The target was a SnoaL-like domain-containing protein, possibly one domain of it, with the sequence: MTTAVDRFRAAVDRRDLDALDDLFTEDIRLYSPVKFTPFEGRPMVLGLFGVLLRTFEDFRYVGEFAGASQTTADGTEAPSAVLLFRATVGGREIHGIDLLHLDDDGRIKEFTVMVRPASAVQALGEAVLAGLVADGLAPAP

The starting design was an 83-residue minibinder: SDADAARRRKTRRTIRKSRRLIRRTRRALRNPRLSEKKRKQLRAIIFFLETMIRIVQDNDYPDDALMFFIWYDVLKDIFRRLV

Predicted starting complex, target first:
């Protein structure tokens, strides 16, 4: 079943954050290429997507694989997909992979991003943090 | 190893610097004339500093520490521009 992945790709293509919010579990984890410990929770991950979608230039998916694989958090076998992407950040070409793990309801519970080359990863990490602060992204007191 | 020890020393120093920056940022937040946008941005600086402190205290992954060093510099620069 590819409907969750198809919905995700459509939401990214349209830059539709409301659609993405509907696709994420409340406790979604995003495993970023810039640090080992993930970003956690739907509000944080949605805010991160808002920054990412405006940070990547010429973003496009160039391949897709579907199957099953172990989650990062606890090793549970889950339906999963790998989406290959290309983009530019700060004049640097990026080759990337999005690994999605789905829950039983077809929502995304883990989102793992892998990026090359190393210099692009550093540039991405700096731009993402600046964007999160610019948006004032923090939990309510 | 020597590299690990040096990284851990820099992490402790960066935590101290981050705690000072948090205090400065909290002091800046006491200004009643701040726009709501600036207020949210200053709160985000505190949140990300506290988040990275917690991460590097709870775990010893080299790449979390390395990103913390970069993030501290980014957040300090943003603070200086806002204040």
């Amino acid at each position: 079943m590819t409907t969750a992945v198809d919905r995700f790709r459509a939401a990214v293509d349209r830059r539709d954050l409301d659609a993405l919010d509907d696709l994420f579990t409340e406790d979604i984890r995003l495993y970023s290429p810039v640090k080992f410990t993930p970003f956690e929770g739907r509000p944080m991950v949605l805010g991160l997507f808002g920054v990412l979608l405006r940070t990547f230039e010429d973003f496009r998916y160039v391949g897709e694989f579907a199957g099953a694989s172990q989650t990062t958090a606890d090793g549970t076998e889950a339906p999963s997909a790998v989406l290959l992407f290309r983009a530019t950040v700060g004049g640097r070409e990026i080759h990337g992979i999005d690994l999605l793990h789905l829950d039983d309801d077809g929502r995304i519970k883990e989102f793992t991003v892998m990026v090359r080359p190393a210099s692009a990863v550093q540039a991405l990490g700096e731009a993402v943090l600046a964007g999160l602060v610019a948006d004032g992204l923090a939990p309510a007191p | 190893s020597d590299a690990d020890a040096a990284r851990r020393r820099k992490t402790r120093r960066t935590i101290r610097k981050s705690r000072r920056l948090i205090r400065r940022t909290r002091r800046a937040l006491r200004n009643p004339r701040l726009s709501e946008k600036k207020r949210k941005q200053l709160r985000a600086i505190i949140f990300f500093l506290e988040t990275m402190i917690r991460i590097v205290q709870d775990n010893d992954y080299p790449d979390d520490a390395l990103m913390f060093f970069i993030w501290y510099d980014v957040l300090k620069d943003i603070f200086r521009r806002l204040v």

All structures and binding outcomes described here were predicted by computation, and none was measured.

The binder lay against the target through its second and third helices. Binder residues Gln41, Ala44, Phe48, Ile70, Trp71, Val74, Leu75 and Ile78 lined the target helix running from Gln122 to Ala134, while binder Phe47 reached target Met44, Ala138 and Pro139. Binder Ile55, Tyr61, Asp64 and Met67 met the target loop from Val34 to Thr37, with Asp64 supplying hydrogen bonds. Each mutant was compared with the reference, meaning the best design up to that point.

## F48Y+M67I

The F48Y+M67I pair was predicted to make the design bind far worse. Binder Phe48 had nestled among target Met44, Leu129, Leu132 and Val133, and binder Met67 against target Val34 and Lys35. The mutant could not be placed reliably. A hydroxyl in a greasy patch or a branched side chain beside the loop may have been responsible, but the swaps were not separated.

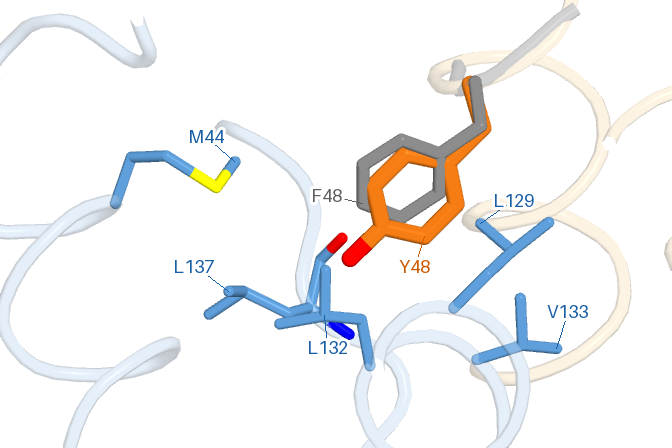
F48Y laid onto the reference pose, with the old side chain gray, the new one orange, and target Met44, Leu129, Leu132, Val133 and Leu137 blue. Only one of the repeated predictions is pictured each time, with dashes for its possible hydrogen bonds; the discussion ignores those that don't recur across predictions.

## I55Y

With I55Y, predicted binding suffered badly. Ile55, on the binder's second helix, had rested against target Thr37, and no dependable binding arrangement emerged with tyrosine. The ring may have been too bulky to sit beside this loop.

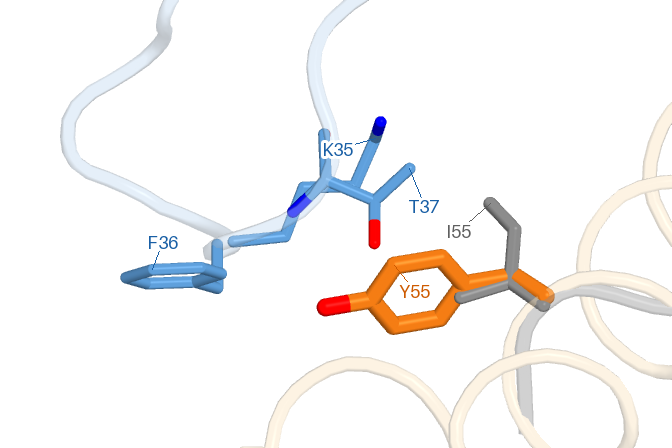
I55Y laid onto the reference pose beside target Lys35, Phe36 and Thr37.

## D58E

Put simply, D58E was expected to leave the binder sticking much as before. Neither acid made a lasting target contact from this second-helix position, so the extra methylene probably had little to act on. The starting design remained the reference.

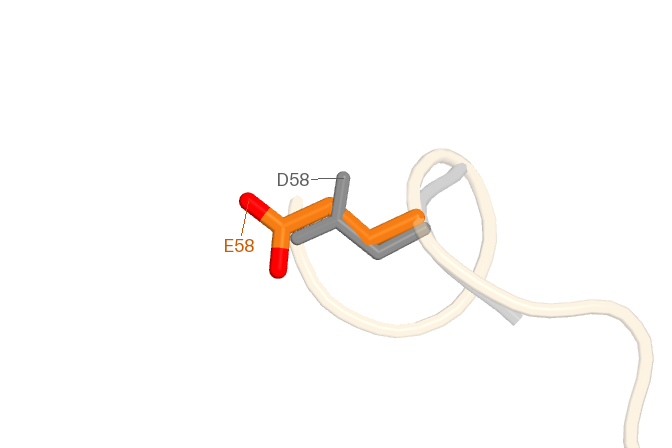
D58E, with no target residue near enough to draw.

## W71S+V74L

W71S+V74L made the design bind better in the prediction, and both third-helix swaps were carried forward. Binder Trp71 had contacted target Phe39 and Leu129 and hydrogen-bonded to the backbone of Gly125, whereas serine only grazed Leu129. Binder Leu74 kept valine's partners, target Glu126 and Leu129. Removing the large ring may have eased crowding, or leucine may have fitted more snugly, but neither swap could be credited alone.

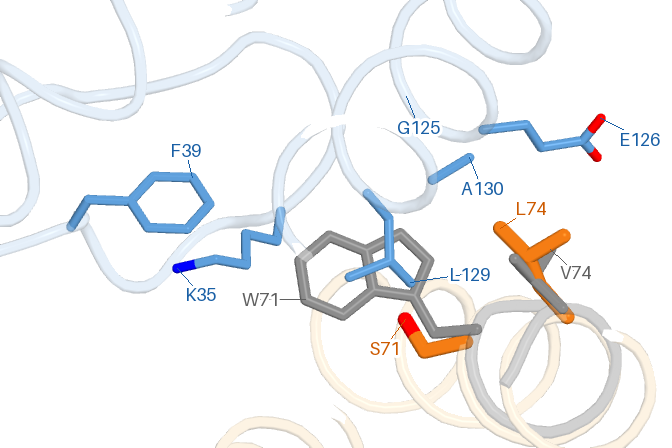
W71S+V74L with target Lys35, Phe39, Gly125, Glu126, Leu129 and Ala130.

## Q41S

For Q41S, modelled binding weakened. Gln41, on the binder's second helix, had lain against target Val133 and Ala134 and hydrogen-bonded to the Ala134 backbone. Serine bonded to the Val133 backbone instead and lost Ala134, suggesting that glutamine's reach mattered at the end of this target helix.

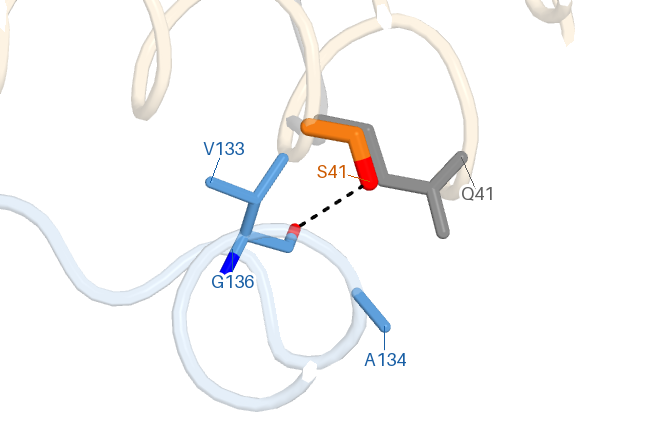
Q41S with target Val133, Ala134 and Gly136.

## F48S

In short, F48S was predicted to make the binder stick far less tightly. Binder Phe48 had covered target Met44, Leu129, Leu132 and Val133, and without it the binder's placement became uncertain. A small polar side chain probably left that hydrophobic patch unfilled.

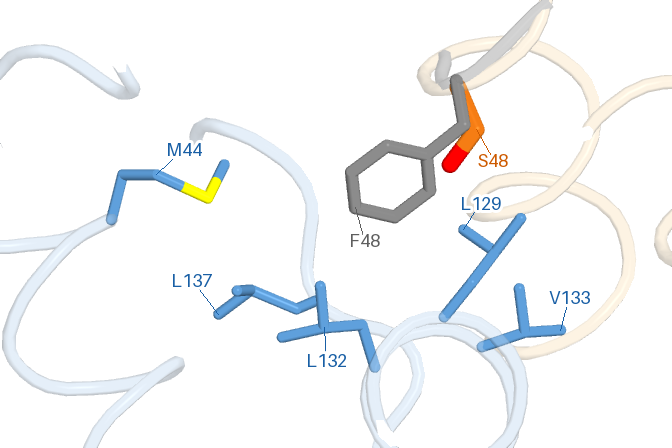
F48S laid onto the reference pose among target Met44, Leu129, Leu132, Val133 and Leu137.

## M67H

M67H made the design bind far worse, as computed. Met67, on the binder's third helix, had leaned on target Val34 and Lys35, and the mutant gave no trustworthy complex. The more polar histidine may have been a poor partner for the nonpolar parts of those residues.

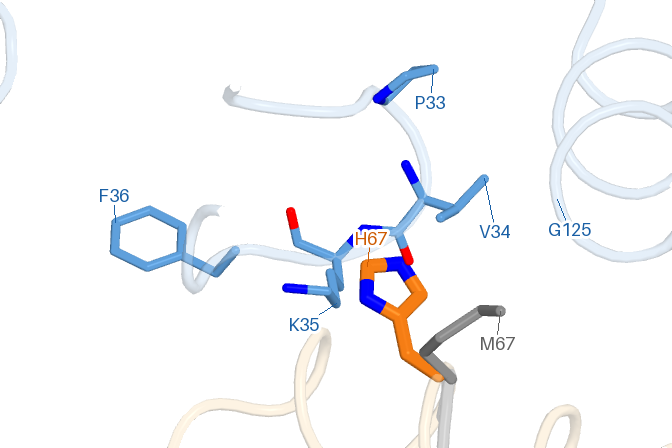
M67H laid onto the reference pose near target Pro33, Val34, Lys35, Phe36 and Gly125.

## Y61H

In the case of Y61H, predicted binding improved, and the swap joined the reference. Like tyrosine, histidine in this binder loop lay against target Phe36. Elsewhere, binder Phe48 exchanged target Val133 for Leu137, and binder Phe47 lost target Met44. The smaller ring may have let the binder settle differently, although the contacts did not clearly explain the gain.

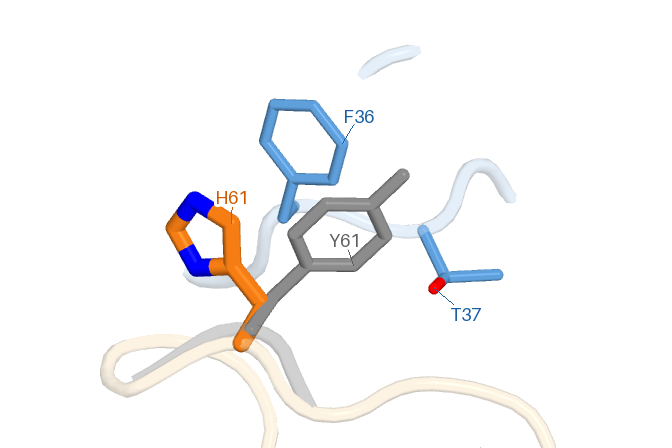
Y61H with target Phe36 and Thr37.

## R13Q

Simply put, R13Q left the modelled binder sticking about as tightly as before, and it was not kept. Neither arginine nor glutamine engaged the target consistently from the binder's first helix, so this charge appeared to matter little.

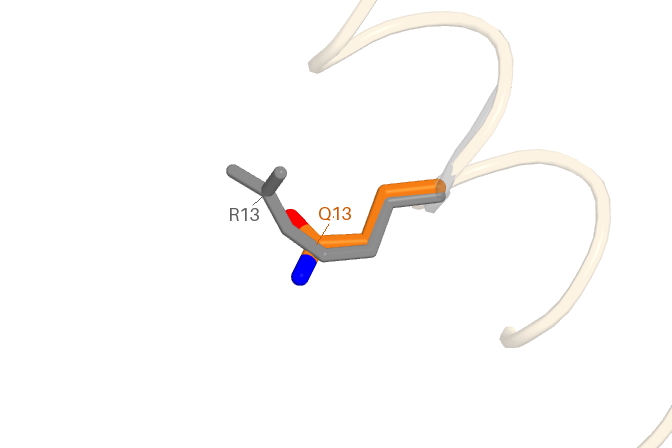
R13Q, with no target residue close enough to show.

## S71K

S71K was predicted to make the design bind far worse. Binder Ser71 had only brushed target Leu129, yet with lysine the binder could not be positioned with confidence. Because tryptophan had been accommodated earlier, a charge beside the target leucine seemed a likelier cause than size alone.

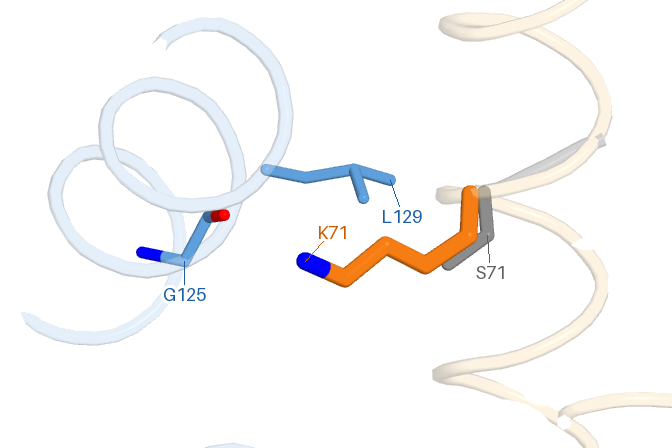
S71K laid onto the reference pose beside target Gly125 and Leu129.

## I70L

With I70L, computed binding suffered. Ile70, on the binder's third helix, had spanned target Gln122 and Glu126, but leucine touched only Glu126. As the two side chains are isomers, the loss pointed to shape rather than hydrophobicity.

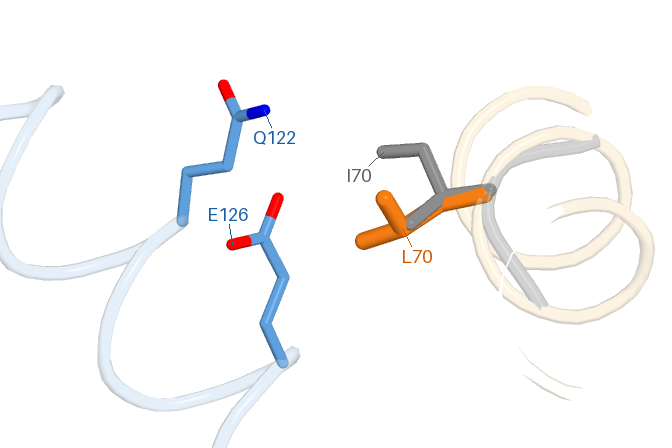
I70L with target Gln122 and Glu126.

## H61E

In plain terms, H61E was expected to make the binder stick much less tightly. Binder Glu61 still touched target Phe36, while binder Phe47 and Phe48 returned to their starting partners. A carboxylate probably suited the target's phenyl ring less well than the aromatic rings of histidine or tyrosine had.

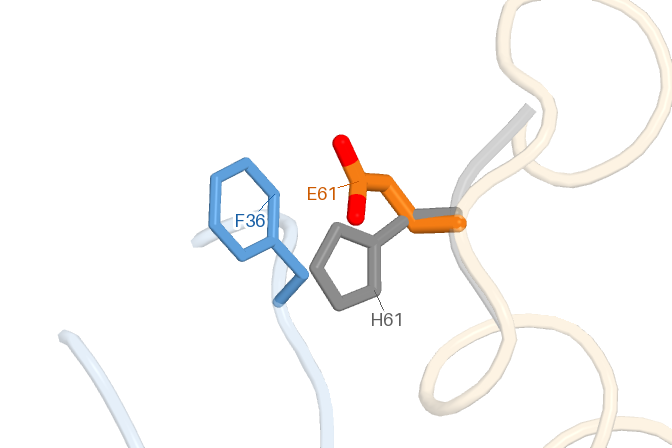
H61E beside target Phe36.

## S71N

S71N made the design bind far worse in the model. Binder Asn71 pressed more fully on target Leu129 than serine had, but binder Ala44 lost target Val133 and binder Ile70 lost target Gln122. Binder Phe47 and Phe48 again resumed their starting contacts. A polar amide against leucine may have been costly and disturbed the surrounding fit.

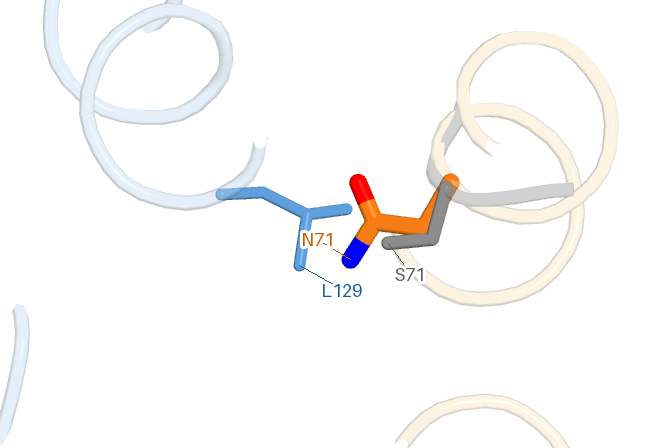
S71N beside target Leu129.

## F47Y

As for F47Y, predicted binding was essentially unaffected, and the reference stood. Tyrosine on the binder's second helix kept target Ala138 and Pro139 and added Met44, while binder Phe48 traded target Leu137 for Val133. Either ring seemed adequate here.

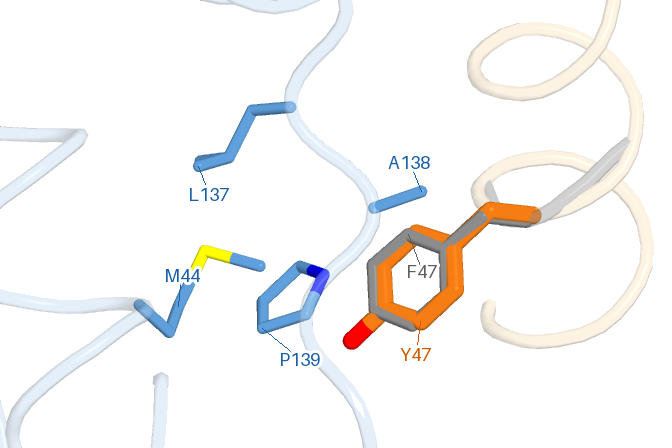
F47Y with target Met44, Leu137, Ala138 and Pro139.

## H61E+L74V

Put simply, H61E+L74V was predicted to make the binder stick far less tightly. Binder Glu61 still met target Phe36, binder Val74 still met target Glu126 and Leu129, and the shifts elsewhere matched those of H61E. That swap alone had already caused a large loss, so the effect of restoring valine remained unclear.

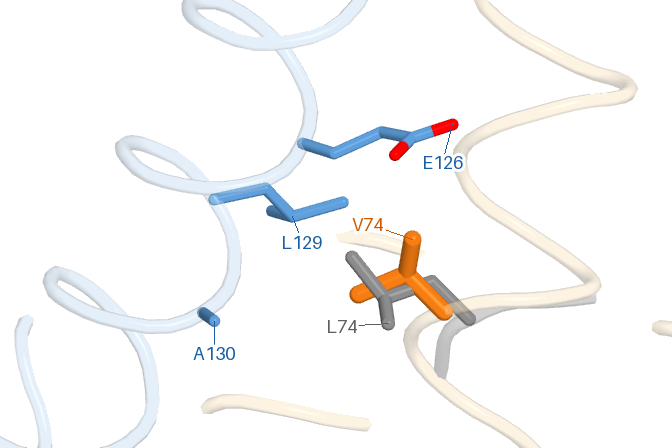
L74V with target Glu126, Leu129 and Ala130.

## M67Y

M67Y was computed to make the design bind better, and it was kept. Binder Tyr67 retained methionine's partners, target Val34 and Lys35. Binder Phe47 regained target Met44, while binder Phe48 lost target Leu137 and binder Ile70 lost target Gln122 and Glu126. Tyrosine may have offered the loop a broad nonpolar face with more reach than histidine or isoleucine, though the contacts alone did not account for the gain.

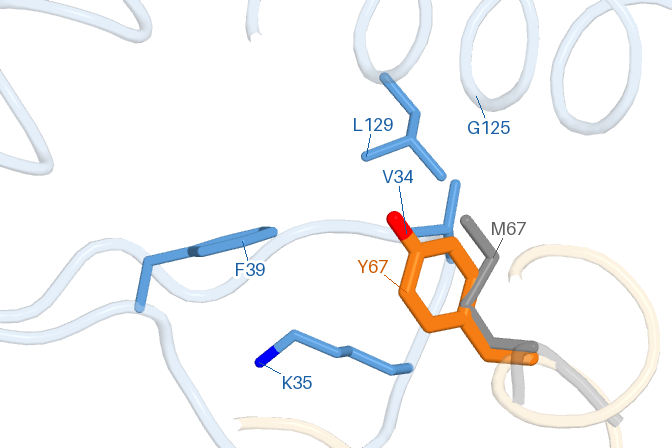
M67Y with target Val34, Lys35, Phe39, Gly125 and Leu129.

## The final design and the target's preferences

The best design carried Y61H+M67Y+W71S+V74L. It had a confidently modelled interface and was predicted to bind far better than the start. Its sequence was: SDADAARRRKTRRTIRKSRRLIRRTRRALRNPRLSEKKRKQLRAIIFFLETMIRIVQDNDHPDDALYFFISYDLLKDIFRRLV

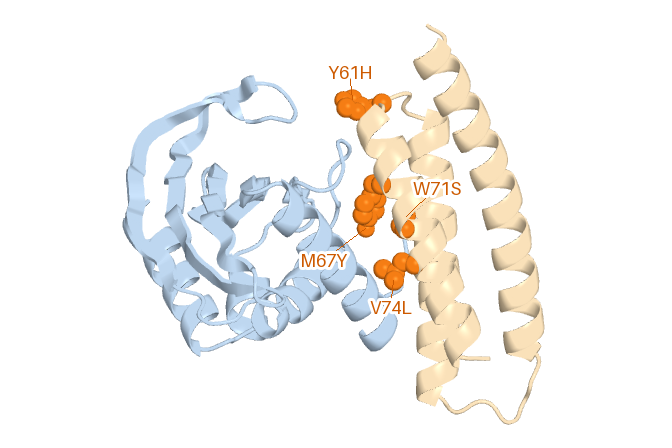
The final complex, with the target pale blue, the binder pale orange, and the side chains changed from the start as orange spheres.

Along the target helix bearing Leu129, Leu132 and Val133, the predictions favored a hydrophobic binder face built from Phe48 with Ala44, Ile45, Leu74, Leu75 and Ile78. Binder position 41 did better with glutamine's long hydrogen-bonding side chain than with serine, and position 47 accepted phenylalanine or tyrosine. Serine at binder position 71 was favored together with Leu74. Isoleucine was preferred to leucine at position 70, although its contacts were absent from the final model.

At the target loop from Val34 to Thr37, the predictions favored histidine at binder position 61, tyrosine at 67 and isoleucine at 55. Binder Asp64 and Asn59 supplied hydrogen bonds there, though neither was varied. The predictions argued against serine at binder position 48, a bulky ring at 55, an acid at 61, histidine at 67, and lysine or asparagine at 71.